Our target is a bacterial protein annotated as an intracellular protease/amidase.

Here is its sequence: MNEHENIIRRQPKHMYPKKRVLCLVSNASLLHGISVGFFAEEMTRPFFDFIQAGYDVDLCSPKGGEVKFDAHSDPENPDGAYPNDLISIGFRHHNVFGKLLQNSKTIEEIDINNYDAVCVAGGGAPLLTFKDDEKLHKLIADFYEAGKITCLICHGTSLLLWVKLSNGKLLADGKTWTGFADSEEDIINKMFGMTVNDYTIETEARKNPNTKFEVAGPLEPFAVRDGRLITAQQQHSSFLASQLVIEALSE

The site is a patch of helices and loops, where hydrophobic side chains lie beside charged and polar ones. Facing it is our binder, a nanobody of 122 residues.

We start from this design: EVQLVESGGGLVQPGGSLTLSCAASGFTVSDYAFAWYRQAPGKKRELVAGITSAGFTFYMDSVKGRFTISRDNAKNSVYLQMNSLRAEDTAVYYCARYDLSRYRSSNEPDSWGQGTLVTVSS

Predicted starting complex, target first:
């Protein structure tokens, strides 16, 4: 009995089908002449948290191919703010996972039936590149309508301003959610000495009386789960977001 | 009390080898991520290698192929095997712990050792 139990414990931890999570990031763009991409920790932290939970994890972007950390979030940018981000440095220098930054899947390649959840990072590019991307909007709607866990972080939560379900109503309708706060946009505007974004998530979200948008203080960890929808305020909320996804997938 | 104590530093010839140890007390190493950092005189402290709680390892390009980070849960210790040492590897080496279960970003180590000096000199 005990020898058979010891032998079983030496086999792979999960002998049954694993959970599989899709991490989704924006492609790089220019904002006021500055290269912007996705916020490093908002992808790399959930990615490794999911790997540590025993899940398979893939990386995609709307255009596929090369994806870039926001300069501010890049631990190896001398002008960045997060020089000791171990997980993001580790991701880039990992012999297998680092290659994903050069060769992300396109959203057209994604078969949602292969995944249990999608986790969308924010950063500087999403407010620019997600707004009019109808294929991305449909992918997110399809994930949600298929019963998958949908997790959005920081500026990735901007998708809830636009994504409609097959019934024509916003995914966010009737939901409690969070996203990048106006108080955090103020910090970014101070840093750049200008109003950086043409619109902000909190201001637009509060125009819709059919949702309940909530934020904590600026740069405070905060995430919200409403059924299959998980949202997180900013980069310091990445762990909370991944833990809520893991909890939901364990139910 | 959480403590990290590095040892194994010393003087070594170019091309030589050293093994650094980071002995942990007050907590179980298997629950944390670790990194080795180094600081040469007049330079910024720089990351050398890391290991996550799940056992993923990574190495900065300057040491890849020469250094190996490892963890021994039974001895509650983390190691850095350094082979093919070069003069530019001369530095004080620090072990750092990361608590990746915290709400806030994992971009700050929460504990450091006092360091061990490695001198590579002919």
């Amino acid at each position: 009995m005990n020898e058979h139990e010891n032998i079983i414990r030496r086999q792979p931890k999960h002998m049954y089908p694993k959970k599989r999570v899709l991490c989704l990031v924006s492609n790089a763009s220019l904002l006021h002449g500055i290269s912007v991409g996705f916020f490093a920790e908002e992808m790399t932290r959930p990615f490794f948290d999911f790997i540590q939970a025993g899940y398979d994890v893939d990386l995609c972007s709307p255009k596929g191919g090369e994806v870039k950390f926001d300069a501010h979030s890049d631990p190896e940018n001398p002008d960045g703010a997060y020089p000791n981000d171990l997980i993001s440095i580790g991701f880039r220098h990992h012999n297998v996972f680092g290659k994903l930054l050069q060769n992300s899947k396109t959203i057209e390649e994604i078969d949602i039936n292969n995944y249990d959840a999608v986790c969308v990072a924010g950063g500087g590019a999403p407010l620019l590149t997600f707004k009019d991307d109808e294929k991305l909007h449909k992918l997110i709607a399809d994930f949600y309508e298929a019963g998958k866990i949908t997790c959005l972080i920081c500026h990735g939560t901007s998708l809830l301003l636009w994504v409609k379900l097959s019934n024509g109503k916003l995914l966010a309708d009737g939901k409690t959610w969070t996203g990048f706060a106006d108080s955090e946009e103020d910090i970014i505007n101070k840093m750049f000495g200008m109003t950086v974004n043409d619109y902000t998530i909190e201001t637009e979200a509060r125009k819709n009386p059919n949702t309940k948008f909530e934020v904590a203080g600026p740069l405070e960890p905060f995430a919200v789960r409403d059924g299959r929808l998980i949202t997180a305020q900013q980069q310091h909320s990445s762990f909370l977001a991944s833990q809520l996804v893991i909890e939901a997938l364990s139910e | 009390e959480v403590q990290l104590v590095e040892s194994g530093g010393g003087l070594v010839q170019p091309g030589g080898s050293l093994t650094l140890s980071c002995a942990a007390s007050g907590f179980t190493v298997s629950d944390y991520a670790f990194a080795w950092y180094r600081q040469a005189p007049g330079k910024k402290r720089e990351l050398v290698a890391g290991i996550t709680s799940a056992g993923f390892t990574f190495y900065m390009d300057s040491v890849k192929g020469r250094f190996t980070i490892s963890r021994d849960n039974a001895k509650n210790s983390v190691y850095l095997q350094m082979n093919s040492l070069r003069a530019e590897d001369t530095a004080v080496y620090y072990c750092a712990r990361y608590d990746l279960s915290r709400y806030r970003s994992s971009n700050e180590p929460d504990s450091w050792g006092q360091g061990t000096l490695v001198t590579v000199s002919s």

Residues are numbered sequentially along each chain, without an antibody numbering scheme. Every structure and outcome here is a model's prediction rather than an experimental result. Each candidate is made from, and compared with, the best design so far, which we'll call the parent sequence.

## Candidate 1: T52F

We begin with T52F in CDR2, and its predicted effect on binding is favorable. The threonine only grazes the target's I87, whereas phenylalanine settles against F48, L86, I87 and G90. The ring probably fills hydrophobic space that threonine leaves open. Other contacts shift, and the binder's Y98 loses a hydrogen bond, but on balance we gain, so T52F joins the parent sequence.

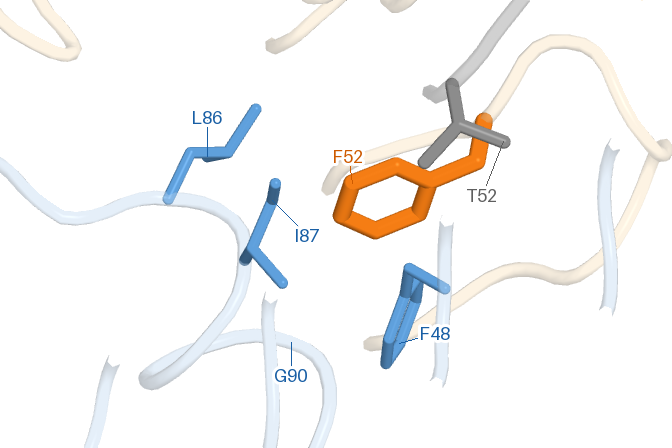
Here is T52F beside target residues F48, L86, I87 and G90, with the old side chain gray, the new one orange and the target's residues blue. Only one of the repeated predictions is pictured each time, with dashes for its possible hydrogen bonds; the text goes by what most predictions agree on, which may be fewer bonds.

## Candidate 2: F58K and S101F

With F58K in CDR2 and S101F in CDR3 in place, predicted binding falls sharply. In the parent sequence, F58 lies against the target's L86, G90 and H93, while S101 just brushes its R45 and F239. The variant cannot be placed reliably, so we have no new contacts to read. A charge on a hydrophobic surface could be responsible, as could a bulky ring where serine used to fit. We keep neither mutation.

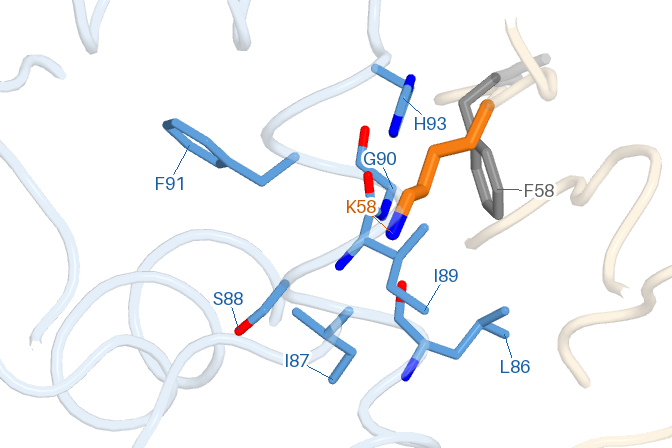
F58K is laid onto the parent sequence's pose, near target residues including L86, I89, G90 and H93.

## Candidate 3: S53T

The S53T variant's predicted engagement with the target likely remains steady. Serine and threonine both offer a hydroxyl at this CDR2 position, and both hydrogen-bond to the target's Q52. The extra methyl group finds no new partner, and we stay with serine.

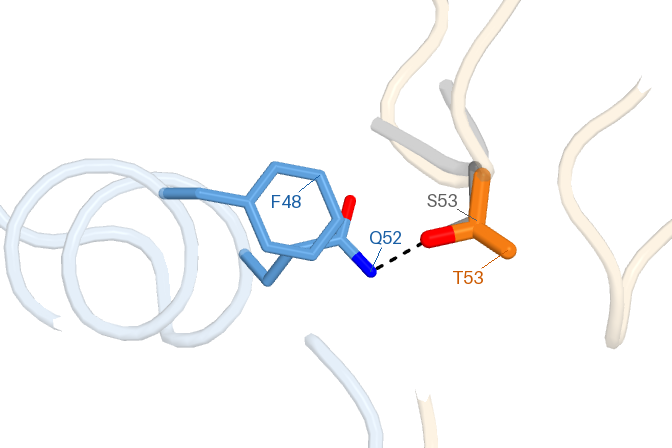
S53T is shown with the target's F48 and Q52.

## Candidate 4: L100D

According to the prediction, L100D makes the binder no better or worse at holding the target. This CDR3 residue hydrogen-bonds to the target's R45 through its backbone, which aspartate can do too. Leucine's contact with target I87 disappears, as does that between binder Y103 and target L240, apparently at little cost. The parent sequence is unchanged.

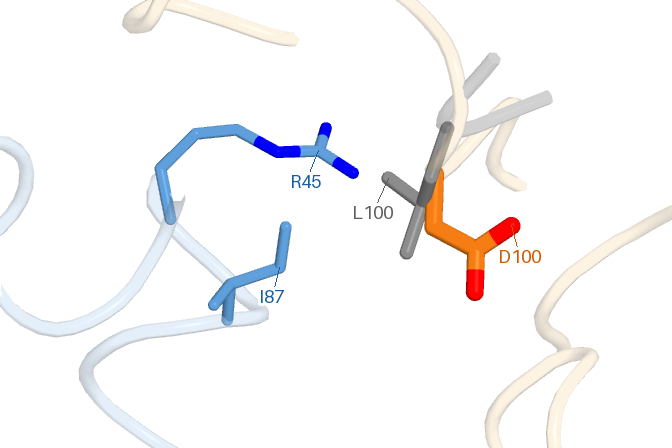
L100D appears beside the target's R45 and I87.

## Candidate 5: F56L and E108D

F56L in CDR2 and E108D in CDR3 are expected to leave the binder holding on just as tightly. Leucine covers the same target residues as phenylalanine: F48, H94 and F97. Aspartate hydrogen-bonds to the target's N84, which glutamate simply rests against. Both mutations preserve the character of the side chain, which may explain the tie, and neither is carried forward.

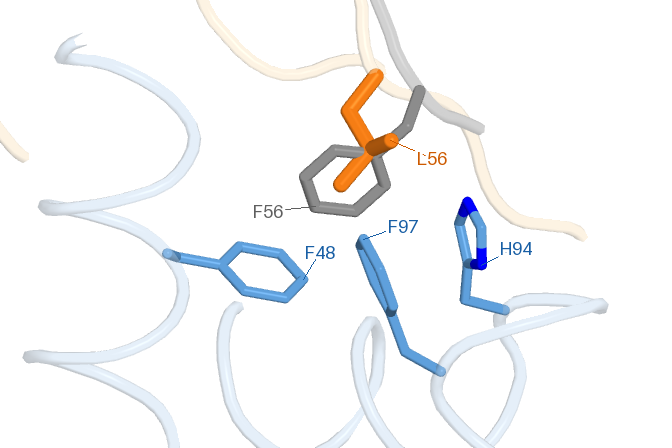
F56L is drawn with the target's F48, H94 and F97.

## Candidate 6: A35G and Y103D

For A35G in CDR1 with Y103D in CDR3, the computed effect on binding is neutral. Glycine gives up alanine's faint touch on the target's L86. Tyrosine lies against the target's P221, F239 and L240, while aspartate only skims the first two. You might expect a penalty for that lost packing, and the contacts don't explain its absence. We keep the parent sequence.

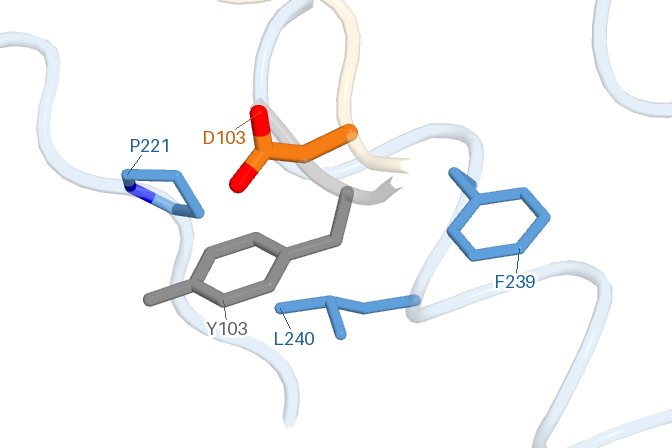
Y103D is shown with the target's P221, F239 and L240.

## Candidate 7: S101A

With S101A in place, modelled binding stays level. Like serine, alanine at this CDR3 position hardly reaches the target's R45 and F239. That suggests the hydroxyl contributes little, but removing it gains nothing, so serine stays.

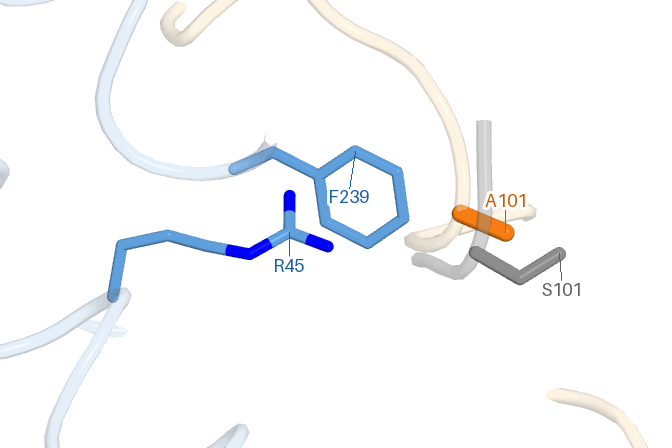
S101A appears next to the target's R45 and F239.

## Candidate 8: Y103P

The Y103P variant's engagement with the target is predicted to intensify. Proline meets the same target residues as tyrosine, P221, F239 and L240, so look at the rest of CDR3. The binder's Y98 regains its hydrogen bond to the backbone of target N84, the backbone of binder R102 bonds to target R45, and binder S106 bonds to target D85. Meanwhile, binder E108 loses contact with target N84.

Proline restricts the backbone, and a reasonable inference is that it favors a loop shape suited to these bonds. That would also fit the tie with the aspartate variant, since neither aspartate nor tyrosine imposes such a restraint. The parent sequence now carries T52F and Y103P.

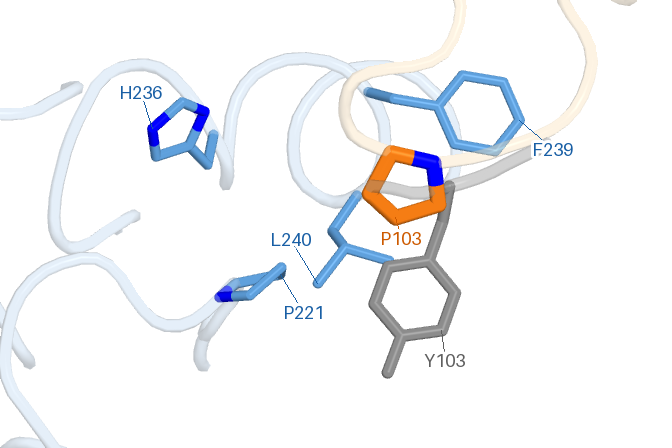
Y103P is drawn with the target's P221, H236, F239 and L240.

## Candidate 9: T28R and R104K

According to the prediction, T28R and R104K together make the binder neither better nor worse at gripping the target. Position 28, in CDR1, has no lasting target contact with either side chain. In CDR3, lysine keeps arginine's packing against the target's P221 and H236 but drops its hydrogen bond to the L219 backbone. A bond from the backbone of binder A54 to target Q52 also goes. Neither bond seems decisive, and we leave both mutations behind.

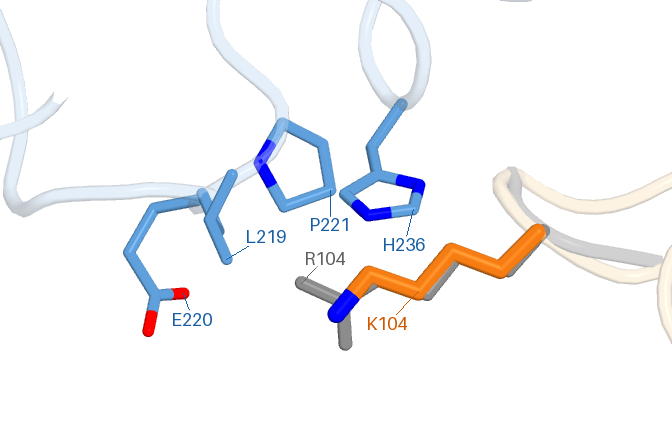
R104K is shown among the target's L219, E220, P221 and H236.

## Candidate 10: F56W

F56W probably leaves the binder attached just as tightly, going by the model. In the current parent sequence, this CDR2 phenylalanine contacts the target's H94 and F97. Tryptophan adds F48 and G90, and the binder's F58 picks up target I89. Touching more of the target brings no evident benefit here, so we retain phenylalanine.

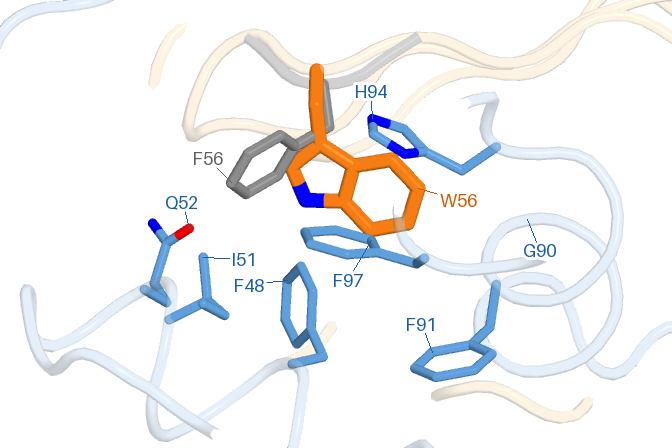
F56W appears with target residues including F48, G90, H94 and F97.

## Candidate 11: F56Y

At the same position, F56Y has a neutral predicted effect on binding. Tyrosine leaves the target's H94 and F97 and leans on its F48 and I51 instead. One patch seems to serve about as well as the other, and the parent sequence stands.

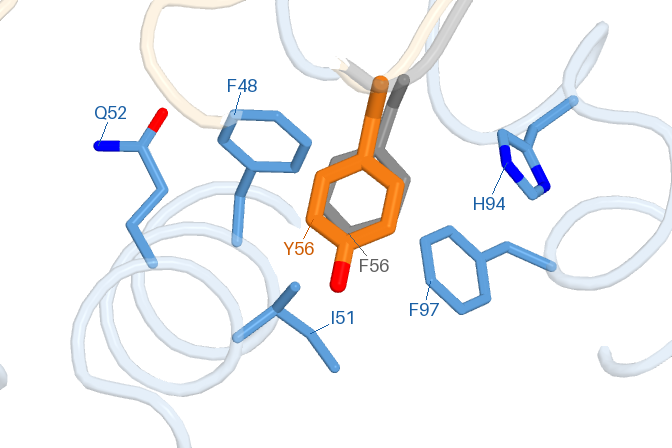
F56Y is drawn with the target's F48, I51, Q52, H94 and F97.

## Candidate 12: S53P

With S53P in CDR2, computed binding holds level. Proline has no hydroxyl, so the hydrogen bond to the target's Q52 gives way to packing against it, joined by the binder's A54. Farther off, binder S106 loses its bond to target D85. The gains and losses may cancel, and we don't take this mutation forward.

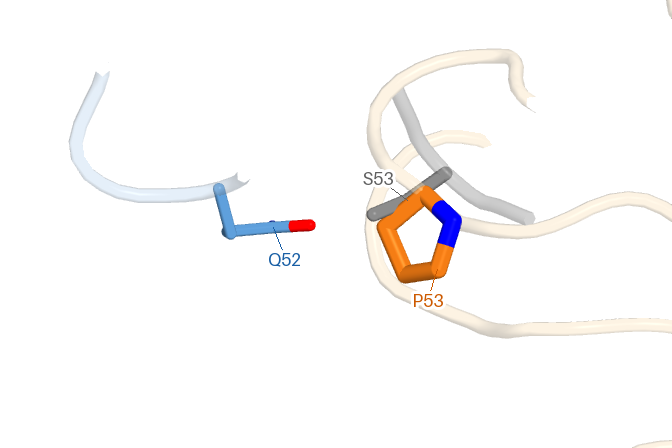
S53P is shown beside the target's Q52.

## Candidate 13: S30Y

The S30Y variant's modelled engagement likely remains steady. Neither serine nor tyrosine makes a persistent target contact from this CDR1 position, so the larger side chain presumably has nothing to hold. We keep serine.

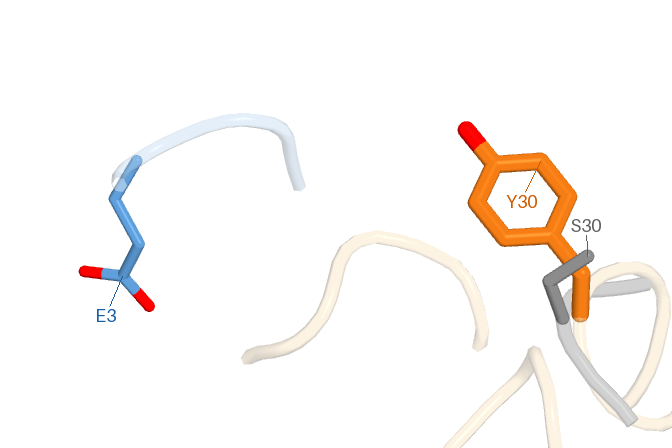
S30Y appears with the target's E3.

## Candidate 14: G55W and N107Y

According to the prediction, G55W in CDR2 and N107Y in CDR3 make the binder better at holding the target. Glycine has no stable contact, and tryptophan only grazes the target's H94. Asparagine rests on the target's Y82 alone, whereas tyrosine nestles against E41, Y82, D85 and H236 and hydrogen-bonds to E41 and H236. A ring tipped with a hydroxyl suits such a mix of aromatic and polar neighbors.

Elsewhere, binder F58 gains contact with target I89, while the binder's S53, A54 and Y98 lose hydrogen bonds. The contacts make tyrosine a tempting explanation, but neither mutation is tested alone, so the credit belongs to the pair. We keep both.

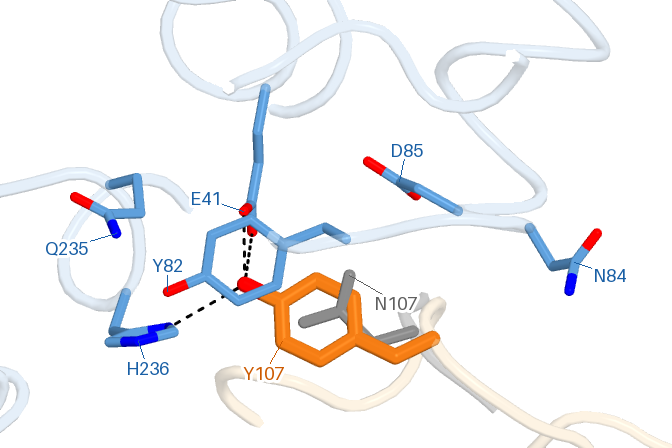
N107Y is drawn with target residues including E41, Y82, D85 and H236.

## What this target wants

Our best design carries T52F, G55W, Y103P and N107Y, and it is predicted to bind far better than the starting nanobody.

Here is its sequence: EVQLVESGGGLVQPGGSLTLSCAASGFTVSDYAFAWYRQAPGKKRELVAGIFSAWFTFYMDSVKGRFTISRDNAKNSVYLQMNSLRAEDTAVYYCARYDLSRPRSSYEPDSWGQGTLVTVSS

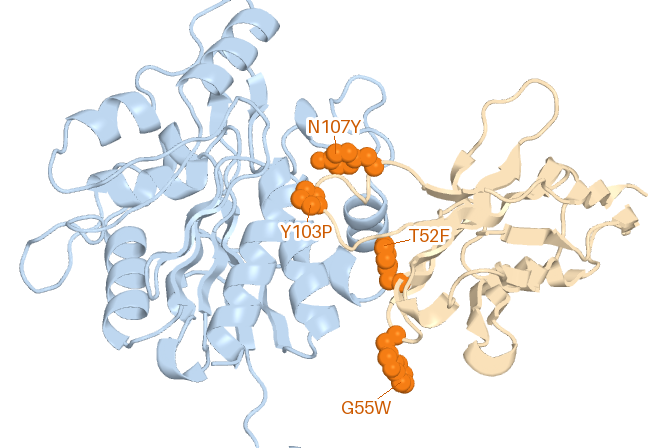
In the whole final complex, the target is pale blue and the binder pale orange, with side chains that differ from the start as orange spheres.

The predictions favor hydrophobic cover over the target's F48, L86, I87, I89 and G90. The binder's F52 and F58 supply aromatic rings there, supported by Y98, L100 and the framework residues L47 and M60. Binder position 56 is forgiving, with leucine, tyrosine and tryptophan variants all faring about as well as phenylalanine.

In CDR3, they favor proline at 103, against the target's P221, F239 and L240, with neighbors that hydrogen-bond to its R45 and D85. They also favor tyrosine at 107, reaching the target's E41 and H236, in combination with tryptophan at binder position 55.

The combination to avoid is lysine at binder position 58 with phenylalanine at 101. Little is predicted to come from enlarging CDR1 residues that don't reach the target, or from conservative swaps that repeat existing contacts. Overall, the predictions favor an aromatic CDR2 face on the hydrophobic patch, and a CDR3 shaped to meet the polar residues beside it.